The binder, a nanobody, covers a patch of an archaeal transcriptional regulator where two helices lie beside strands and loops. Charged side chains and exposed backbone sit next to a stretch of nonpolar residues on this surface. Structures and outcomes alike come from computation, and nothing has been measured in the laboratory.

Target sequence: MDGANNGKMQEERYAIDERRQVVDKILNALADKYNRLILTSTIDEPKSALQISKEHGIPASTVYRKLHMLEKDGLIKVDGSVIDNGKRYYLYKSNIKAINIIFTMNTLKVDVILNKDMKRSAYW

Starting binder: QVQLVESGGGLVQPRGSLRLSCAASGFTFSDATMSWYRQAPGKEREMVSTISGSSVIINYSDSVKGRFTISRDNAKNTVYLHMNSLKPEDTAVYYCNARTRRYNPWGQGTQVTVSS

In silico complex, binder last:
């Protein structure tokens, strides 16, 4: 590992492995039909887990599980909350607007376009 | 107690490099989106960079792209900002921020001064 050529080859392989893991996480997330429904339905309007469950016929426990993983990956974010009958319900909005996937011979690229419609709220 | 503590700021010459650290405690660090913000005198606080809990999504402001790198070590509950090719315009107090379900805590900040 310590030679200049050996160190360069190890660093290049290490970088490829890290990028493949990130790409794999994004592809796995998109392969799930519920994740796609959750993301696409929350691009323009933040929604609660129960609203998503009702709108798409997905069991609420499943929606909460999908939201947890999507949030940890940063593909969705909490964008507010509402109070209903004394309970707080968090609203989720997609953090992504589009994902470009290019798969060719010897190439797999994933480009994420962030959903930046909420930048105006940074003024207060 | 929820706490974010920045360190690593200081005085540096133009084109120099600096690494900021932010140690977190009191919440589940690996679930939180971590961010660096900065505020120069007389200016509004602005986002510098963000990194999701699993590091899948990383974002940079246009002013720092290609010069700054955000990273995190979830085993040490620490987020870093590696700043390269520093300019006088980068002079500011740098703040660490976490986004969690219950809290959006801020650190007290660390001063970065790039002499001209």
């Amino acid at each position: 590992m310590d030679g200049a050529n050996n160190g360069k080859m190890q660093e290049e392989r290490y970088a490829i492995d890290e990028r493949r893991q990130v790409v794999d996480k994004i592809l796995n997330a998109l392969a799930d039909k519920y994740n796609r429904l959750i993301l696409t339905s929350t691009i323009d309007e933040p929604k609660s887990a129960l609203q998503i469950s009702k709108e798409h016929g997905i069991p609420a426990s499943t929606v909460y599980r999908k939201l947890h993983m999507l949030e940890k990956d940063g593909l969705i974010k909490v964008d507010g909350s509402v109070i209903d009958n004394g309970k707080r319900y968090y609203l989720y909005k997609s953090n992504i607007k589009a994902i470009n996937i290019i798969f060719t011979m010897n190439t797999l690229k994933v480009d994420v376009i962030l959903n930046k419609d909420m930048k105006r709220s940074a003024y207060w | 107690q929820v706490q974010l503590v920045e360190s690593g700021g200081g005085l540096v010459q133009p084109r120099g490099s600096l690494r900021l650290s932010c140690a977190a405690s009191g919440f589940t660090f690996s679930d939180a989106t971590m961010s660096w913000y900065r505020q120069a005198p007389g200016k509004e606080r602005e986002m510098v960079s963000t990194i999701s809990g699993s590091s899948v999504i990383i974002n940079y402001s246009d002013s720092v792209k290609g010069r700054f790198t955000i990273s995190r070590d979830n085993a040490k509950n620490t987020v870093y900002l590696h700043m390269n090719s520093l300019k006088p315009e980068d002079t500011a107090v740098y703040y660490c921020n976490a986004r969690t379900r219950r809290y959006n805590p801020w650190g007290q900040g660390t001063q970065v001064t790039v002499s001209s």

Numbering runs sequentially along each chain and follows no antibody scheme. Initially, the binder's CDR2 loop hydrogen-bonds to target Lys72 and Asp73 through Ser52, Gly53 and Ser54, while Val56, Ile57 and Asn59 rest against nearby residues. In CDR1, Asp31 forms a salt bridge with target Lys72. In CDR3, Arg99 bonds to the backbone of target Val78, and Arg101 engages target Glu71 and Tyr92.

## Variant 1

With G53A in CDR2, computed binding goes up. Binder Ala53 keeps glycine's backbone hydrogen bond with target Lys72 and also packs against that residue. The added methyl group probably covers a little nonpolar surface without disturbing the bond. This variant becomes the running best.

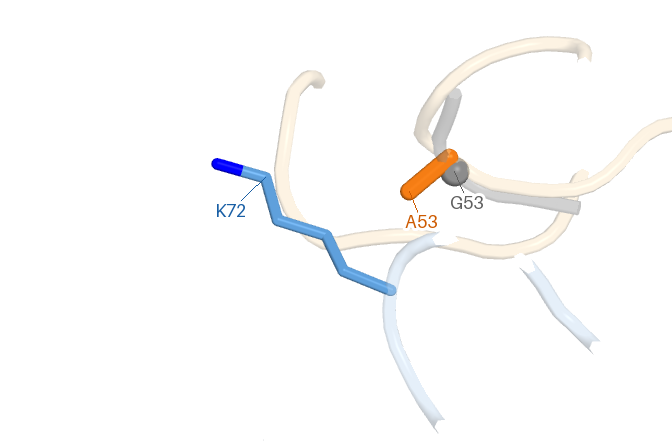
G53A beside target Lys72, with the old side chain gray, the new one orange and the target blue. These views use one predicted model apiece and draw its polar contacts as dashes; the discussion ignores those that don't recur across predictions.

## Variant 2

V56K in CDR2 ranks far lower and is dropped. Binder Val56 sits against target Lys25, Ile26 and Asp73, whereas the lysine variant cannot be placed with confidence. A long, charged side chain may be a poor fit beside Ile26 and the like charge of Lys25, even with Asp73 nearby.

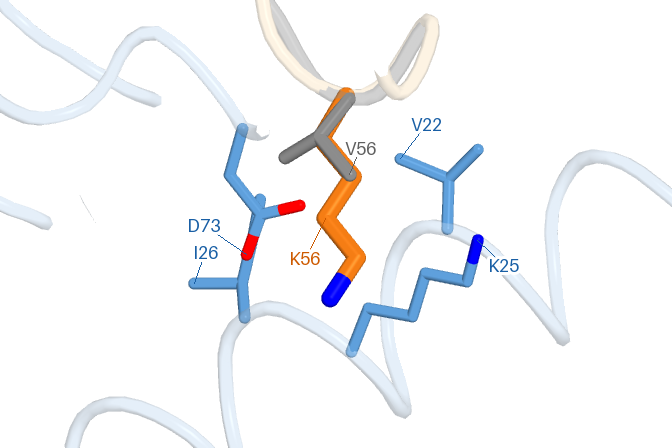
V56K overlaid on the earlier pose, with target Val22, Lys25, Ile26 and Asp73.

## Variant 3

The CDR2 pair V56K and I57L has a strongly negative predicted effect. Binder Ile57 lies against target Gly74, Leu75 and Val112, but no reliable pose shows what leucine does there. V56K alone causes a large drop, so I57L cannot be judged. Neither is kept.

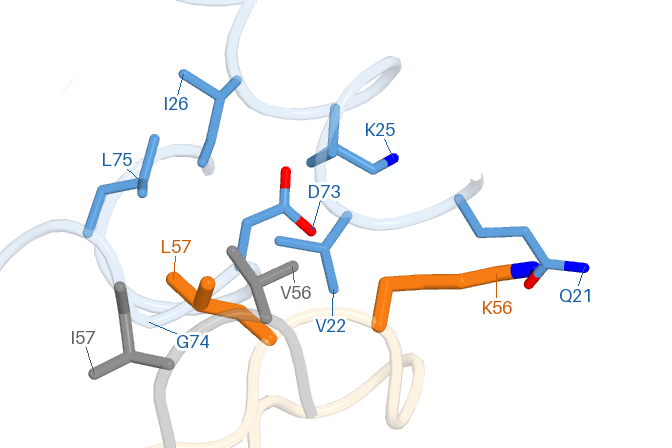
V56K and I57L near target Lys25, Ile26, Asp73, Gly74 and Leu75.

## Variant 4

Combining S54Q, V56H and N59K in CDR2 gives what is expected to be a much weaker binder, with no dependable pose. The mutations replace the serine bonded to target Lys72 and Asp73, the valine against target Ile26, and the asparagine against target Leu114. All the new side chains are larger and could crowd these sites, though their effects cannot be separated. The running best stands.

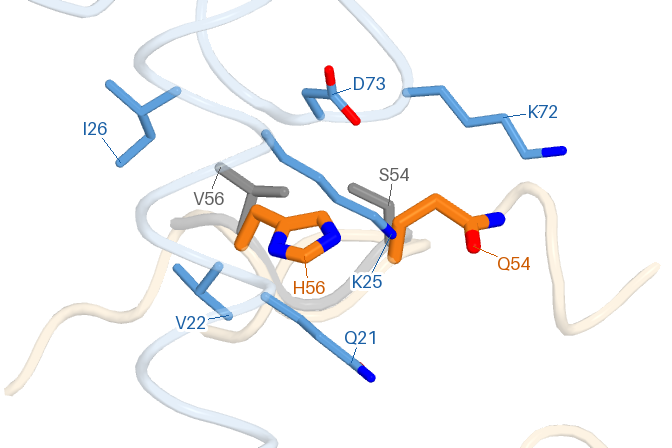
S54Q and V56H overlaid on the earlier pose, with target Lys25, Ile26, Lys72 and Asp73.

## Variant 5

S54E and S55Y, both in CDR2, send computed binding sharply down and are discarded. Binder Ser54 hydrogen-bonds to target Asp73, while Ser55 only grazes target Val22. Glutamate would bring a negative charge next to that aspartate, but the pose is uncertain and the bulky tyrosine may also contribute.

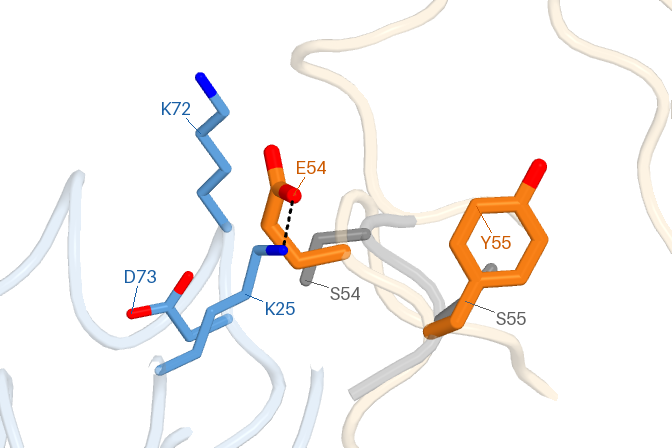
S54E and S55Y near target Lys25, Lys72 and Asp73.

## Variant 6

I57N in CDR2 with R99K in CDR3 ranks much lower, yields no credible pose and is set aside. In the running best, binder Arg99 merely brushes target Tyr123, whereas Ile57 packs against target Gly74, Leu75 and Val112. A polar amide on that nonpolar patch is the likelier cause, although it is not tested alone.

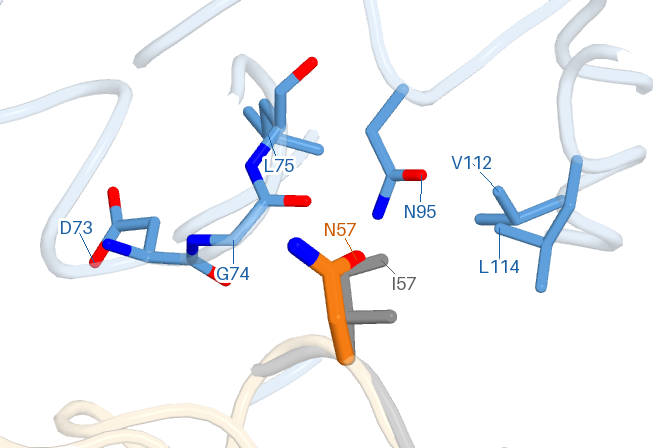
I57N overlaid on the earlier pose, with target Gly74, Leu75, Val112 and Leu114.

## Variant 7

For T33H in CDR1 with I57M in CDR2, the predicted effect is positive. Binder Thr33 has no stable contact, but His33 hydrogen-bonds to the backbone of target Glu71 and packs against target Lys72 and Trp124. Met57 retains isoleucine's nonpolar contacts and adds a backbone hydrogen bond with target Asp73.

The pose shifts, bringing binder Thr50 against target Tyr123 and Trp124 and binder Ser52 against target Asp73, while binder Asn59 loses its packing on target Leu114. Histidine's reach and methionine's flexibility may both help, and the two are carried forward together.

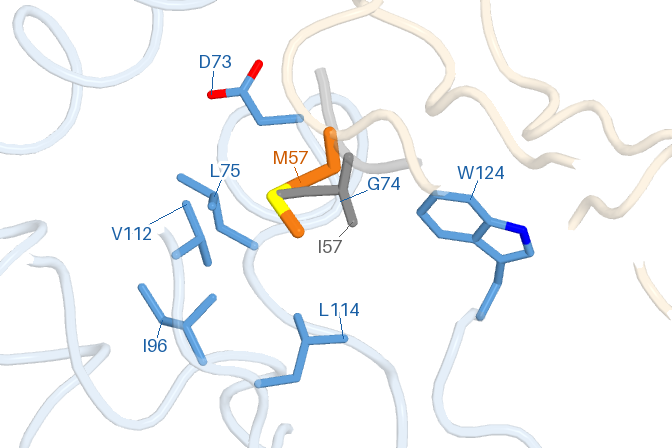
I57M with target Asp73, Gly74, Leu75, Val112 and Trp124.

## Variant 8

V56K, now on the updated running best, again ranks far lower. Valine's packing on target Lys25 and Asp73 gives way to an unreliable pose. The repeat suggests that lysine is unsuitable here in either background, and binder Val56 stays.

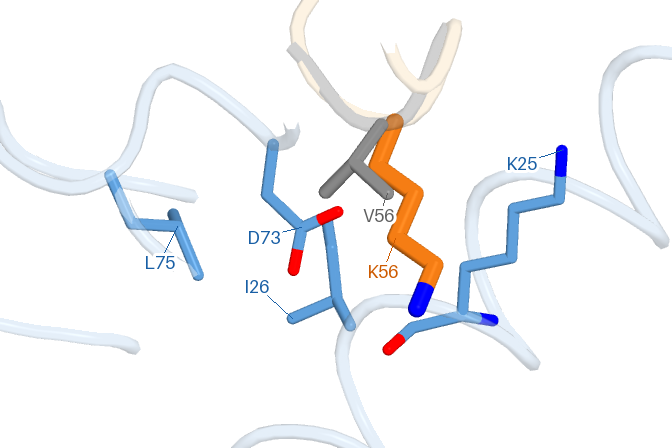
V56K overlaid on the earlier pose, with target Lys25, Ile26, Asp73 and Leu75.

## Variant 9

The variant with S54T and I58V in CDR2 is expected to be a stronger binder. Its Thr54 preserves serine's hydrogen bonds to target Lys25, Lys72 and Asp73 and adds packing against Lys72. Binder Ile58 makes only glancing contact with target Val22, and Val58 has no persistent contact. Keeping a hydroxyl while adding a methyl group is a plausible source of the gain, but the pose also shifts and neither mutation is isolated. Both join the running best.

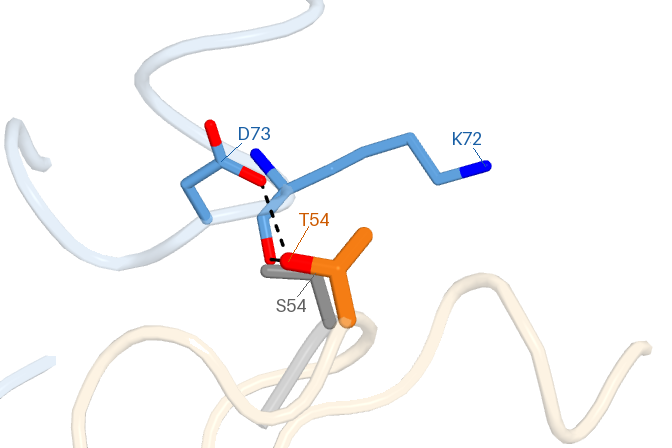
S54T beside target Lys72 and Asp73.

## Variant 10

Computed binding goes far down with S52Y in CDR2 and R101T in CDR3, and no trustworthy pose emerges. Binder Ser52 bonds to the backbone of target Asp73 and touches target Trp124, in a space that may be too tight for tyrosine. Threonine cannot reproduce binder Arg101's salt bridge with target Glu71 and is probably too short to reach target Tyr92. Either could explain the drop, and neither is retained.

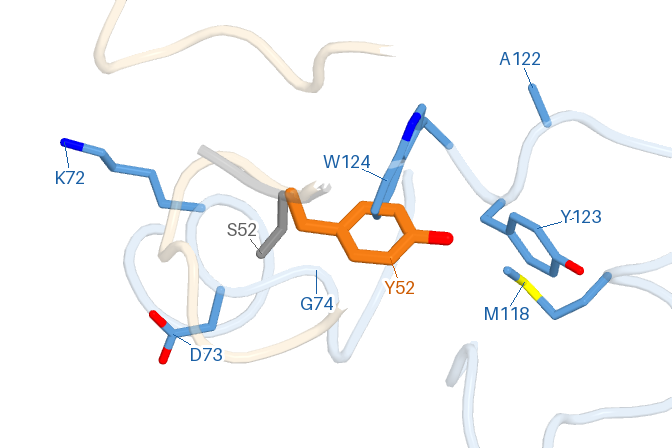
S52Y overlaid on the earlier pose, with target Asp73, Gly74, Tyr123 and Trp124.

## Variant 11

T54V in CDR2 has a large negative predicted effect and leaves the pose unresolved. Valine closely matches threonine in shape but lacks the hydroxyl available for bonding to target Lys72 and Asp73. This single mutation suggests that the polar group is essential, consistent with serine and threonine both being accommodated. Binder Thr54 remains.

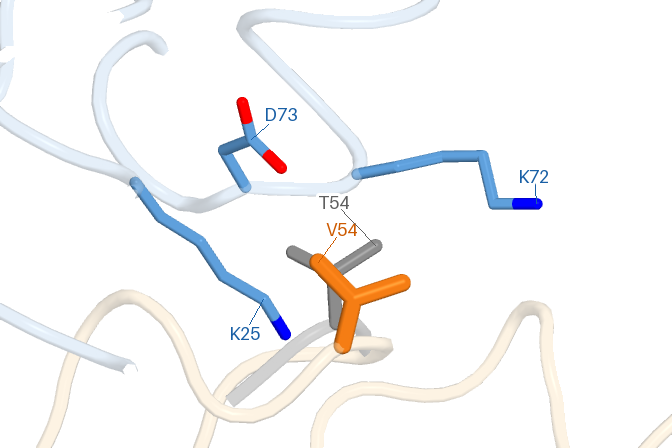
T54V overlaid on the earlier pose, with target Lys25, Lys72 and Asp73.

## Variant 12

V56F in CDR2 together with R99K in CDR3 ranks lower and is not adopted. Binder Phe56 keeps valine's contacts and extends to target Ala29 and Leu75, while Lys99 packs on target Trp124 as arginine does. However, the pose shifts and binder Met57 loses contact with target Val112. The ring may gain its extra packing at a neighbor's expense, though R99K could share the blame.

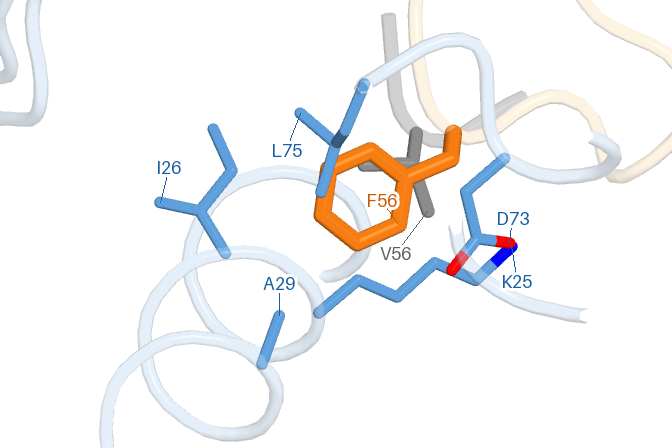
V56F with target Lys25, Ile26, Ala29, Asp73 and Leu75.

## Variant 13

With D31H and S35L in CDR1 and A53E in CDR2, computed binding goes down. The salt bridge to target Lys72 passes from binder position 31, where histidine makes little contact, to Glu53, which also keeps alanine's contacts. Binder Leu35 packs on target Trp124, which serine only skims. In the shifted pose, binder Thr54 gains packing on target Asp73 and binder Asn59 on target Leu114. These contacts do not readily explain the decline. The running best is unchanged.

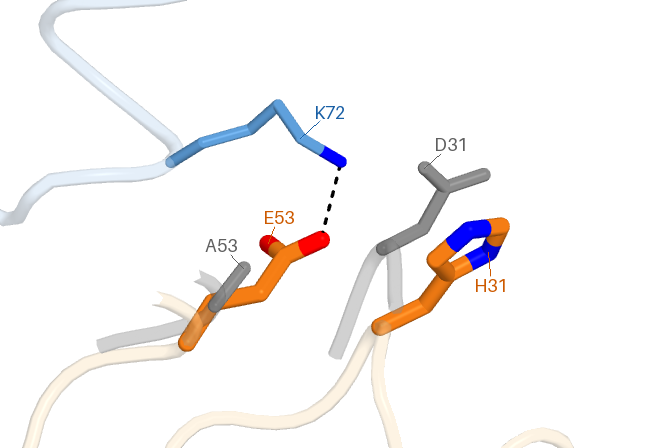
D31H and A53E beside target Lys72.

## Variant 14

T50Q and A53W in CDR2 make for a much weaker binder by prediction, and both are dropped. Binder Thr50 rests on target Tyr123 and Trp124, and Ala53 lies directly against target Lys72. Larger side chains, especially tryptophan, may prevent this close approach, but there is no convincing pose to confirm it.

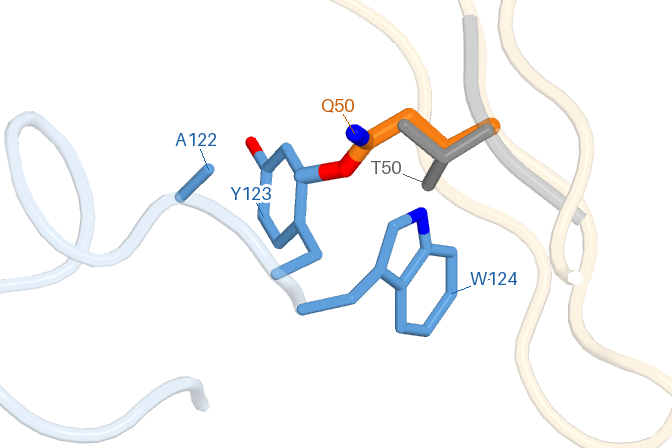
T50Q near target Ala122, Tyr123 and Trp124.

## Variant 15

S35R in CDR1, N59L in CDR2 and R99P in CDR3 together rank higher. Unlike the short serine, binder Arg35 hydrogen-bonds to the backbone of target Ser121 and Trp124 and packs on Trp124. Where Asn59 hardly reaches target Leu114, Leu59 nestles among target Tyr14, Leu114, Met118 and Trp124, a largely nonpolar group that should suit it. Binder Pro99 gives up arginine's packing on Trp124 and only lightly touches target Ala122 and Tyr123.

As the pose shifts, binder Arg101 gains packing on target Tyr90 and Tyr123, and binder Thr50 leaves Tyr123. No mutation can be credited alone, and all three enter the running best.

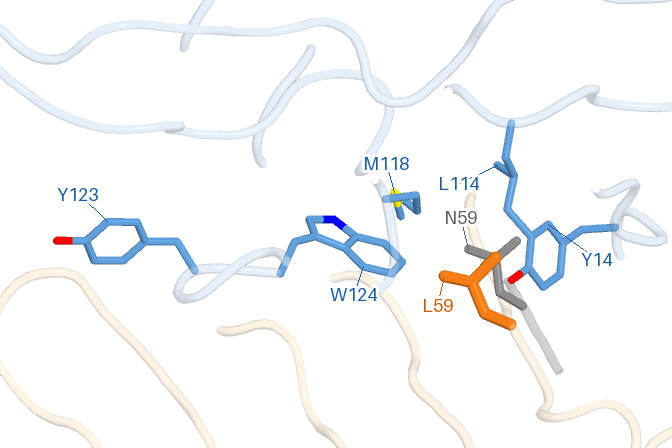
N59L with target Tyr14, Leu114, Met118, Tyr123 and Trp124.

## Variant 16

The predicted effect of S52T with T54V in CDR2 is strongly negative, and the pose is indeterminate. Binder Ser52 and Thr54 both hydrogen-bond to target Asp73. Threonine keeps a hydroxyl at 52, whereas valine removes the one at 54. Because T54V alone causes a large drop in an earlier background, S52T need not be responsible. Neither is kept.

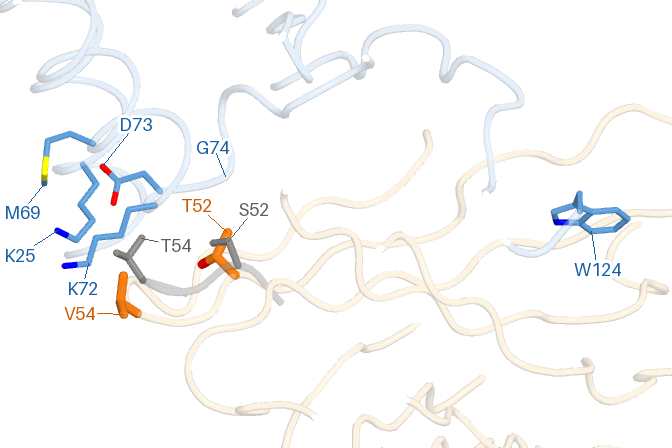
S52T and T54V overlaid on the earlier pose, with target Lys72, Asp73, Gly74 and Trp124.

## The resulting design

Variant 15 is the best overall, carrying T33H, S35R, G53A, S54T, I57M, I58V, N59L and R99P. It ranks far higher than the starting design, and its predicted interface is moderately confident.

Final binder: QVQLVESGGGLVQPRGSLRLSCAASGFTFSDAHMRWYRQAPGKEREMVSTISATSVMVLYSDSVKGRFTISRDNAKNTVYLHMNSLKPEDTAVYYCNAPTRRYNPWGQGTQVTVSS

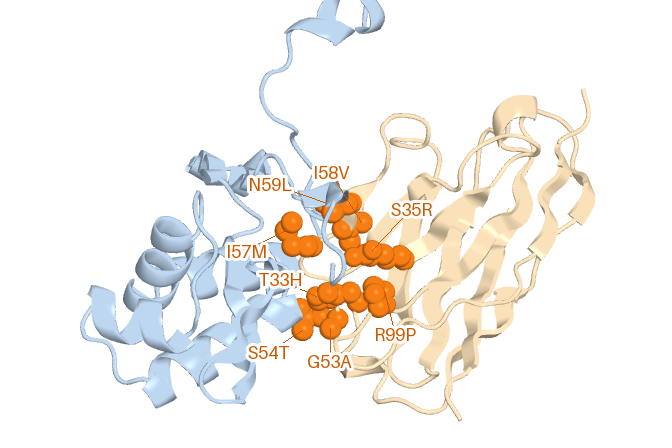
The final complex, with the target pale blue, the binder pale orange and the side chains that differ from the start as orange spheres.

## What the target wants

The predictions favor a compact CDR2 hydrogen-bonded to target Lys72 and Asp73, with serine at binder position 52, alanine at 53 and a small hydroxyl-bearing residue at 54. Beside these, they favor nonpolar binder side chains: Val56 against target Lys25 and Ile26, Met57 over target Leu75 and Val112, and Leu59 among target Tyr14, Leu114 and Met118.

Around this core, binder His33 and Arg35 combine hydrogen bonds to the target backbone with packing on target Trp124. Binder Asp31 and Arg101 supply charges opposite to target Lys72 and Glu71. Support for positions 33, 35, 57 and 59 comes from grouped mutations, so individual contributions remain uncertain.

The predictions argue most clearly against lysine at binder position 56 and against losing the hydroxyl at 54. More tentatively, they disfavor larger side chains at 52 to 54 and 56, a polar residue at 57, and giving up Asp31 or Arg101.